The target, a probable Fe(2+)-trafficking protein from a Myxococcales bacterium: MAKTVMCAKLKKELEGLEKAPWPGEIGARILAEISKEAWGLWLENAKMIINEYRLNLATPEAQKIIVEQMTSFLFDDSAKALPTEYVPTKEGS

The starting design, an 86-residue minibinder: QSLEEAFEKMIREGNGFLIFLLLEQIIDQYDDPEIRRLAREILRLFGIENPFAADSFAEYARENPSNVERAIRLFRRLKELIERQQ

The site combined a loop running from target Glu18 to Pro23, a helical face bearing Trp39, Leu43, Lys47 and Ile50, and a second loop from Leu55 to Ala58. The binder met it mainly with helices 2 and 4. All structures and effects on binding described here were computed, not measured.

## Variant 1: Leu18→Ile, Glu59→Asp

Binder Leu18 lay against target Trp22 and Gln63, and binder Glu59 formed a salt bridge with target Lys19. The edits were predicted to diminish binding. Ile18 added target Ile66, but the shorter Asp59 lost the bridge, and binder Phe20 and Asp55 lost their contacts. These losses probably outweighed the extra packing.

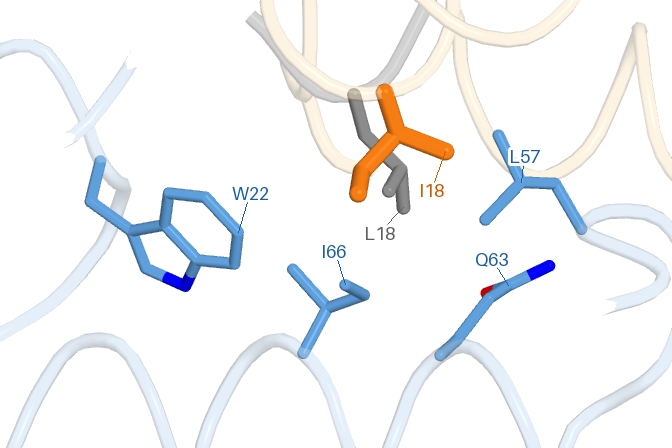
Leu18→Ile, with the old side chain gray, the new one orange, and target Trp22, Leu57, Gln63 and Ile66 blue. In every panel, a dashed line is a polar contact in that particular model; the text goes by what most predictions agree on, which may be fewer bonds.

## Variant 2: Ile19→Val, Ile48→Arg

Neither binder isoleucine, in helix 2 or the loop before helix 4, had a steady target contact. The variant underperformed in silico. The replacements found no partners, while binder Pro51 lost target Leu43 and binder Phe52 lost target Lys36 and Gly40, suggesting an indirect shift of helix 4.

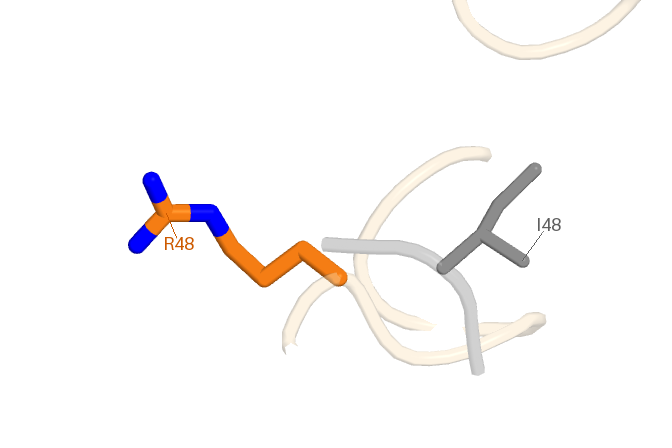
Ile48→Arg, with no target residue near enough to draw.

## Variant 3: Gln25→Trp, Ser56→Glu

Binder Gln25 touched target Ile50 and hydrogen-bonded to the backbone of target Leu55; binder Ser56 grazed target Lys19. The predicted loss was large. Trp25 kept Ile50 but not the hydrogen bond, and binder Asn15 left target Trp22 and Pro23. New contacts, including Glu56 against Lys19, apparently could not compensate.

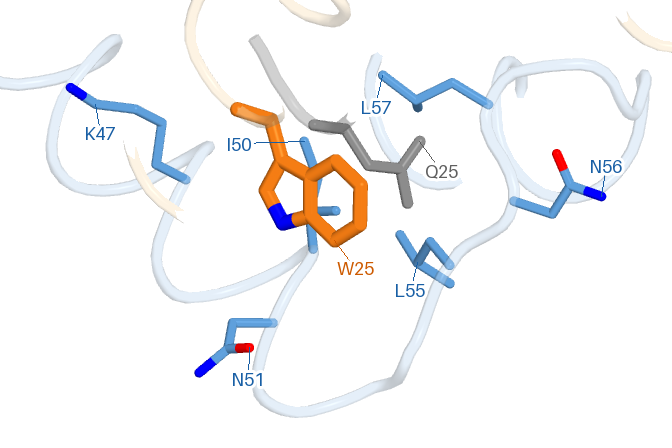
Gln25→Trp beside target Ile50, Leu55 and Leu57.

## Variant 4: Leu21→Ile, Glu59→Asp

Binder Leu21, in helix 2, rested on target Ala46 and Ile50, while Glu59 paired with target Lys19. These edits were expected to reduce affinity sharply. Ile21 met target Lys47 instead, and Asp59 again lacked a partner. Branching near the backbone may fit position 21 poorly.

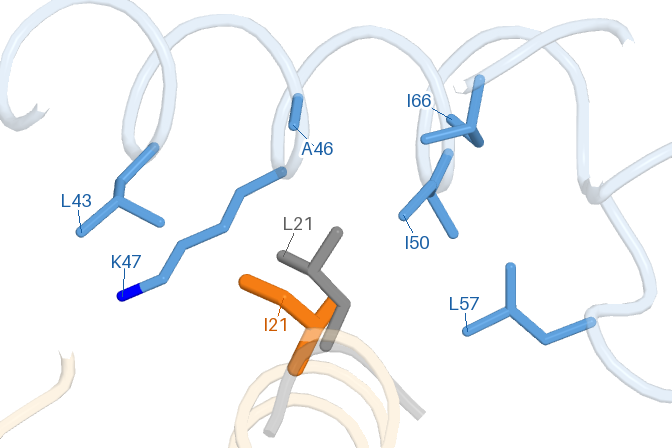
Leu21→Ile near target Ala46, Lys47 and Ile50.

## Variant 5: Phe17→Tyr, Leu18→His

Binder Phe17 sat among target Trp22, Trp39, Trp42 and Leu43, with binder Leu18 sharing Trp22. A large predicted loss followed. The binder could not be placed reliably, perhaps because this hydrophobic patch offered little to the added polar groups.

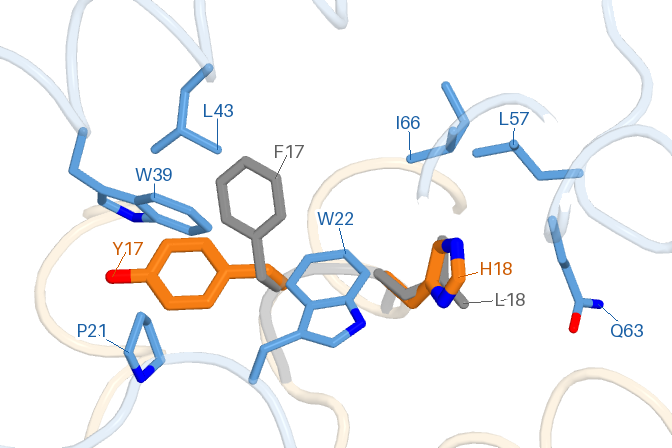
Phe17→Tyr and Leu18→His near target Trp22, Trp39, Leu43 and Gln63.

## Variant 6: Leu21→Val, Gln25→Met

Both original binder residues touched target Ile50, and Gln25 also supplied the backbone hydrogen bond. The pair underperformed badly in silico, leaving the binding geometry uncertain. Valine has less reach and methionine cannot donate that bond, so either could have contributed.

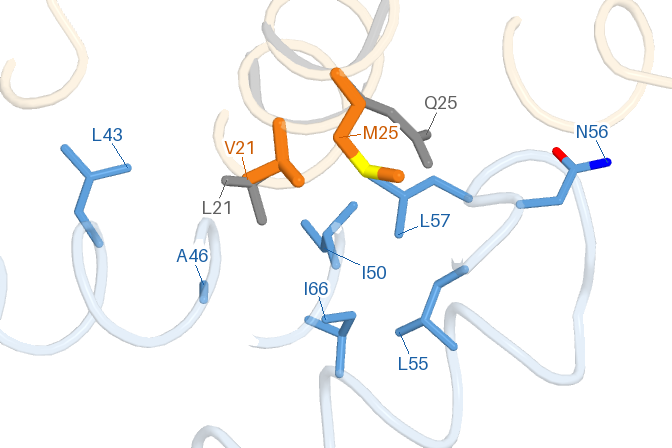
Leu21→Val and Gln25→Met, overlaid on the parent's pose, near target Ala46, Ile50 and Leu55.

## Variant 7: Gln1→Ser, Phe17→Ile

Binder Gln1 had no steady partner, whereas Phe17 occupied the target's tryptophan cluster. The variant was predicted to boost binding and became the parent sequence. Ile17 contacted target Pro21, Trp22 and Trp39, although binder Phe20 and Asp55 lost contacts. A smaller hydrophobic residue may suit the cluster better, but neither edit was tested alone.

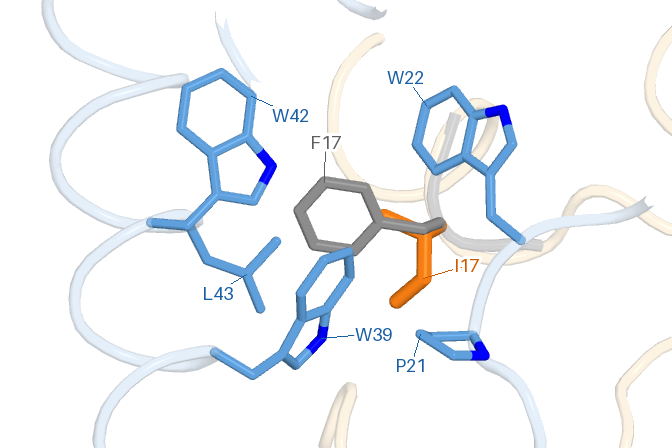
Phe17→Ile among target Pro21, Trp22, Trp39, Trp42 and Leu43.

## Variant 8: Leu21→Met, Leu78→Ile

Binder Leu21 touched target Ala46 and Ile50; Leu78, in binder helix 5, made no steady target contact. The result was a predicted gain, and both edits were carried forward. Met21 kept only Ile50, and binder Asp55 now reached target Lys19. Methionine's flexibility may have eased the fit, though the contacts alone did not explain the gain.

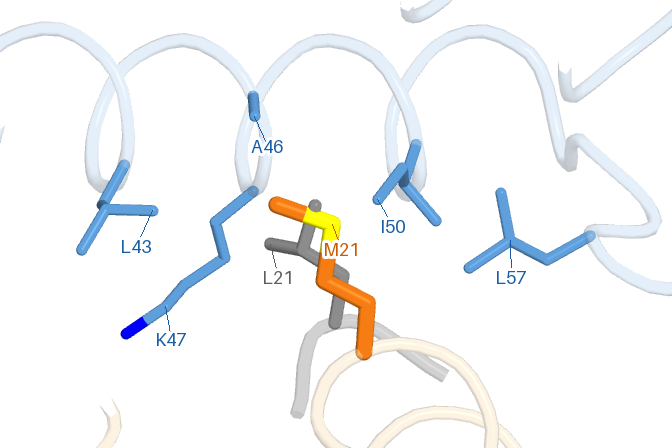
Leu21→Met near target Leu43, Ala46 and Ile50.

## Variant 9: Glu13→Arg, Leu22→Ala

Binder Glu13 only brushed target Pro23, as binder Leu22 now did target Leu57 and Ala58. The edits were predicted to diminish binding greatly, and no dependable pose emerged. Such light contacts hardly explained this; Leu22 may also have supported the binder's fold.

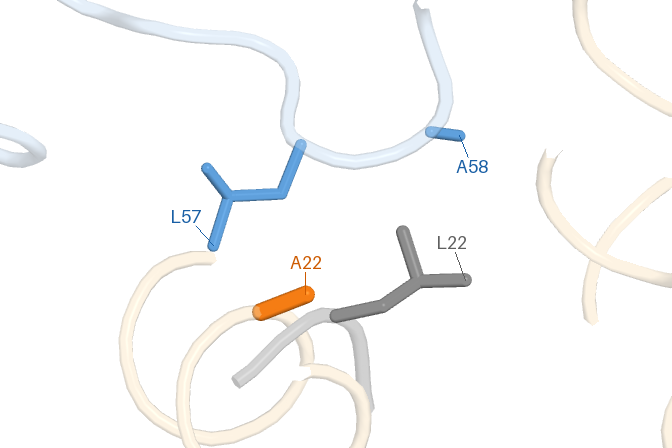
Leu22→Ala beside target Leu57 and Ala58.

## Variant 10: Asn15→Asp, Leu18→Ile

Asn15, in a binder loop, lay against target Trp22 and Pro23, and binder Leu18 against target Trp22 and Gln63. Expected affinity fell steeply, and the binder's placement was uncertain. Ile18 had retained a pose in variant 1, casting suspicion on the new charge, although the parent sequence differed.

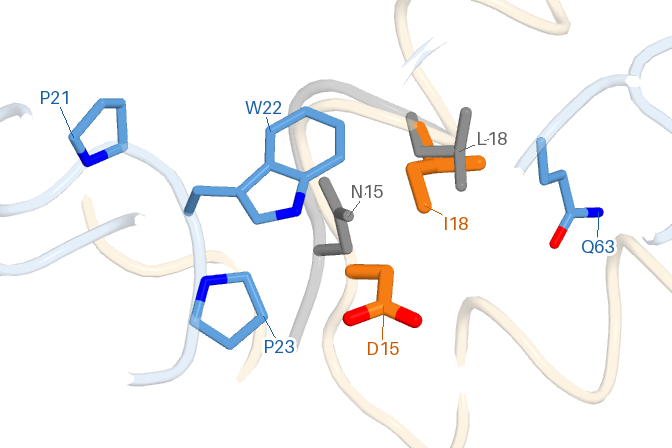
Asn15→Asp and Leu18→Ile near target Pro21, Trp22, Pro23 and Gln63.

## Variant 11: Ala6→Glu, Glu59→Leu

Ala6, in binder helix 1, touched target Ala58, and binder Glu59 bridged to target Lys19. The outcome was a predicted loss. Glu6 added target Pro60 and a hydrogen bond to target Gln63, but Leu59 had no partner, and binder Ile17 lost a contact it had acquired with target Leu43. The missing salt bridge plausibly mattered.

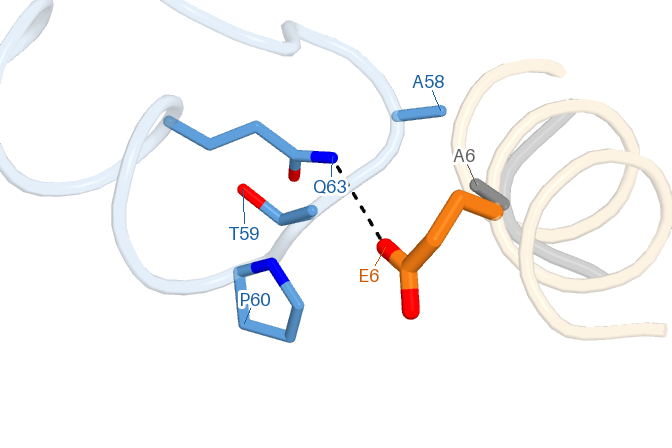
Ala6→Glu near target Ala58, Thr59, Pro60 and Gln63.

## Variant 12: Glu13→Ser, Met21→Leu

Binder Glu13 skimmed target Pro23, and Met21 rested on target Ile50. This variant underperformed heavily in silico. Ser13 had no steady contact, Leu21 regained target Ala46, and binder Ile17 lost target Leu43. This fitted a preference for methionine, though removing Glu13 could also have been responsible.

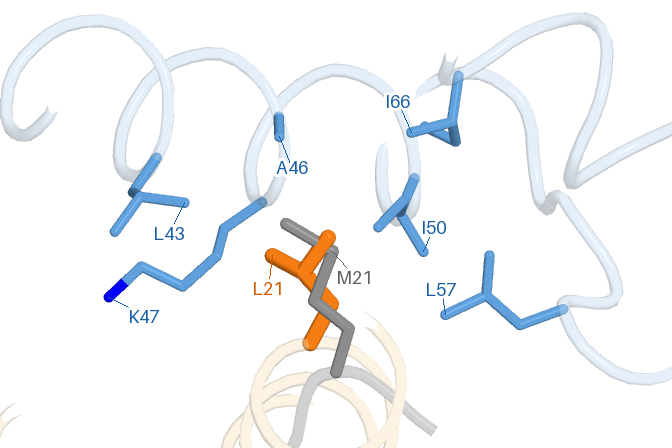
Met21→Leu near target Leu43, Ala46 and Ile50.

## Variant 13: Leu18→Ala, Pro51→Ile

Binder Leu18 contacted target Trp22 and Gln63, while Pro51, in helix 4, met target Leu43. The edits were expected to reduce affinity severely. No trustworthy complex was obtained; alanine may have left a gap at Trp22, or isoleucine may have disturbed helix 4.

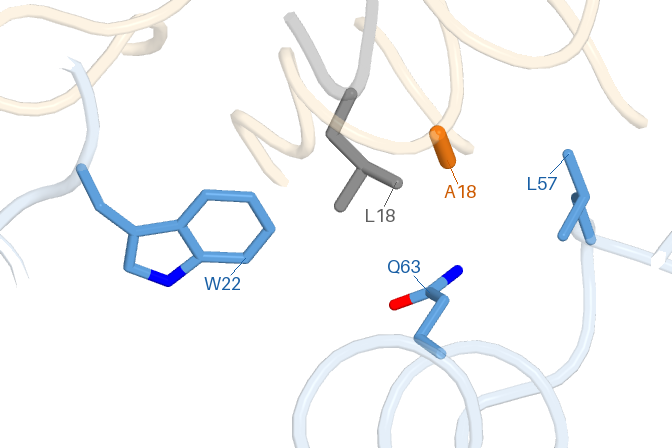
Leu18→Ala beside target Trp22, Leu57 and Gln63.

## Variant 14: Ile17→Phe, Leu22→Ala

Binder Ile17 nestled against target Trp22, Trp39 and Leu43, and Leu22 lightly touched target Leu57 and Ala58. Predicted binding dropped sharply, with no settled pose. Phe17 had allowed a pose in the starting design, so Ala22, shared with variant 9, was the likelier cause.

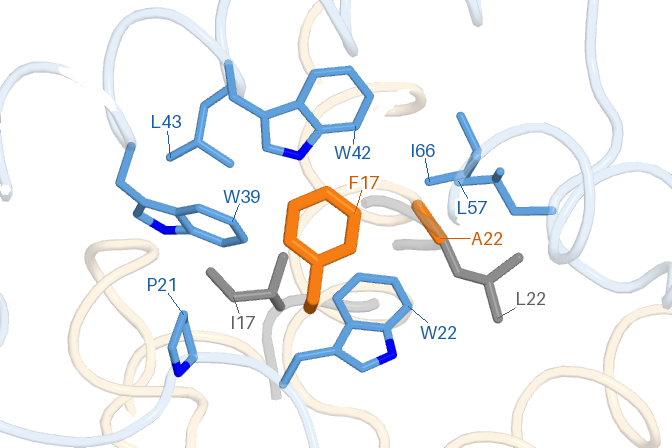
Ile17→Phe and Leu22→Ala near target Trp22, Trp39, Leu43 and Leu57.

## Variant 15: Ala6→Leu, Leu22→Glu

Binder Ala6 sat against target Ala58, which binder Leu22 also grazed. The pair brought a large predicted loss and an unreliable pose. Leucine may have crowded the target loop, or glutamate may have been poorly tolerated in nonpolar surroundings.

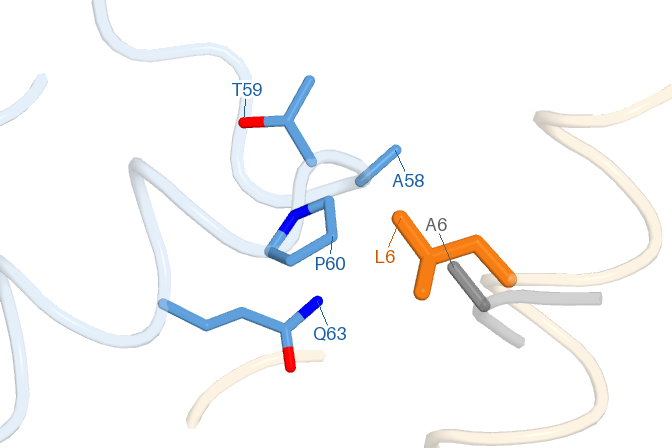
Ala6→Leu near target Ala58, Thr59, Pro60 and Gln63.

## Variant 16: Met21→Ala, Asp55→Trp

Binder Met21 contacted target Ile50, and binder Asp55 lay against target Lys19. The variant was predicted to diminish binding substantially. Ala21 merely brushed target Leu57, and Trp55 target Ala20 and Pro21. Alanine was probably too short for Ile50, while tryptophan gave up a charge complementary to Lys19.

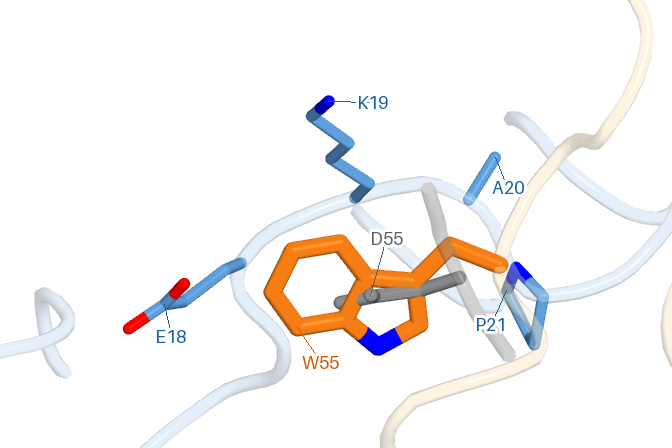
Asp55→Trp beside target Glu18, Lys19, Ala20 and Pro21.

## Variant 17: Glu24→Asp, Glu59→Asp

Glu24, in binder helix 2, had no steady partner; binder Glu59 paired with target Lys19. The edits were expected to enhance affinity, and both entered the parent sequence. Asp24 formed a salt bridge with target Lys47, a likely source of the gain. Asp59 kept its bridge, unlike in variants 1 and 4, suggesting that its reach depended on the surrounding sequence.

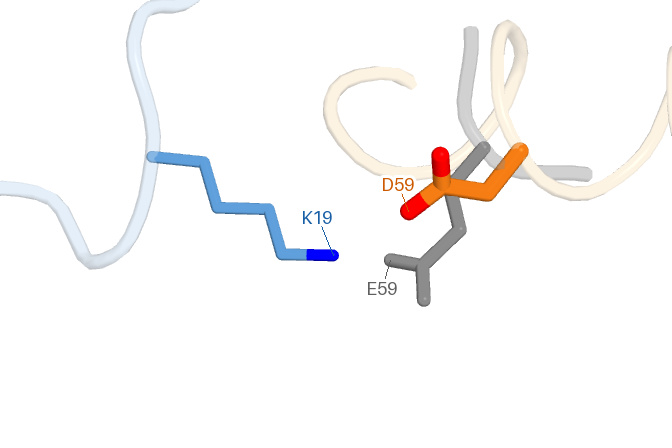
Glu59→Asp beside target Lys19.

## Variant 18: Met21→Val, Asp55→Glu

Binder Met21 and Asp55 still touched target Ile50 and Lys19, respectively. The variant fell far behind in silico and could not be positioned with confidence. Glu55 preserved the charge, so suspicion fell more on the short, branched valine, also present in variant 6.

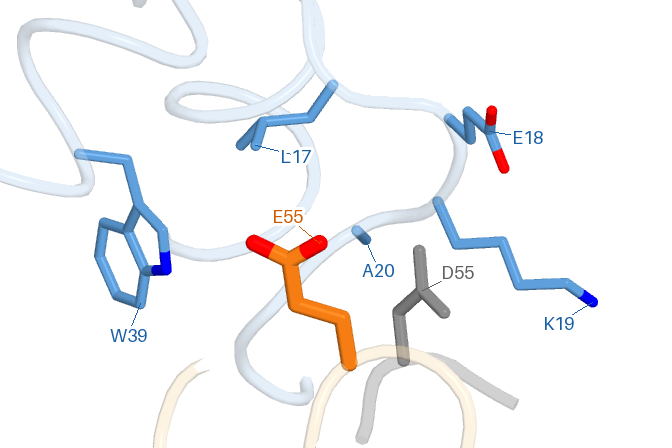
Asp55→Glu near target Lys19, Ala20 and Trp39.

## Variant 19: Ser2→Met, Pro33→Arg

Neither Ser2 in binder helix 1 nor Pro33 in helix 3 steadily contacted the target. Predicted binding was essentially unchanged, and the parent sequence was kept. Met2 just grazed target Ala58 and Arg33 found no partner, consistent with peripheral positions.

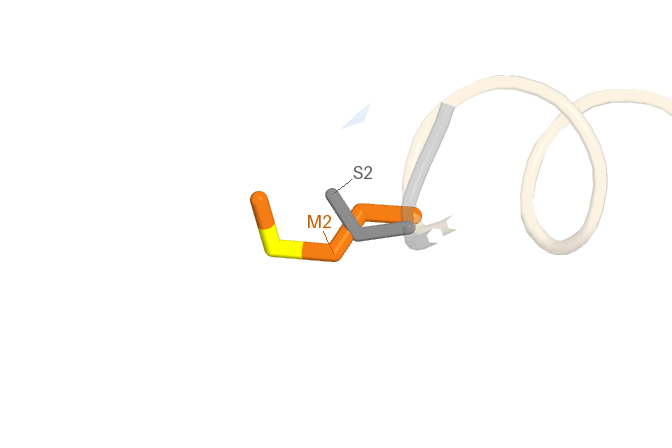
Ser2→Met, with no target residue near enough to draw.

## The resulting design

The best design was variant 17, which far outperformed the start in silico. It carried Gln1→Ser, Phe17→Ile, Leu21→Met, Glu24→Asp, Glu59→Asp and Leu78→Ile.

Its sequence: SSLEEAFEKMIREGNGILIFMLLDQIIDQYDDPEIRRLAREILRLFGIENPFAADSFADYARENPSNVERAIRLFRRIKELIERQQ

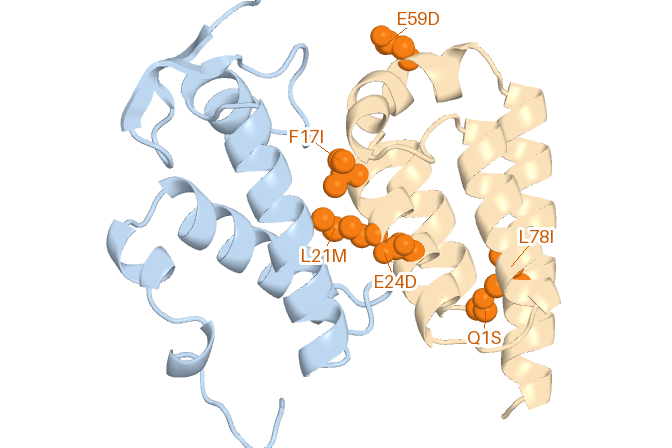
The final complex, with the target pale blue, the binder pale orange and side chains that differ from the start as orange spheres.

## What this target wants

Because edits came in pairs, preferences at single positions remain inferences. The predictions favored a hydrophobic center on binder helix 2: compact Ile17 against target Trp22, Trp39 and Leu43, Leu18 against target Trp22, and long, unbranched Met21 against target Ile50. Binder Gln25 added a hydrogen bond to the target Leu55 backbone. Around these, the binder retained small Ala6 at target Ala58, neutral Asn15 at target Trp22 and Pro23, and Pro51 and aromatic Phe52 on the target helix.

At the edges, the predictions favored acidic side chains, with binder Asp24 and Asp28 facing target Lys47, and binder Asp55 and Asp59 facing target Lys19. They disfavored variants with polar residues at binder positions 17 and 18, short or branched replacements for Met21, or substitutions of Gln25. Variants replacing Glu13 or Leu22 also fared poorly, so a light contact should not be taken to mean that a position is free to change.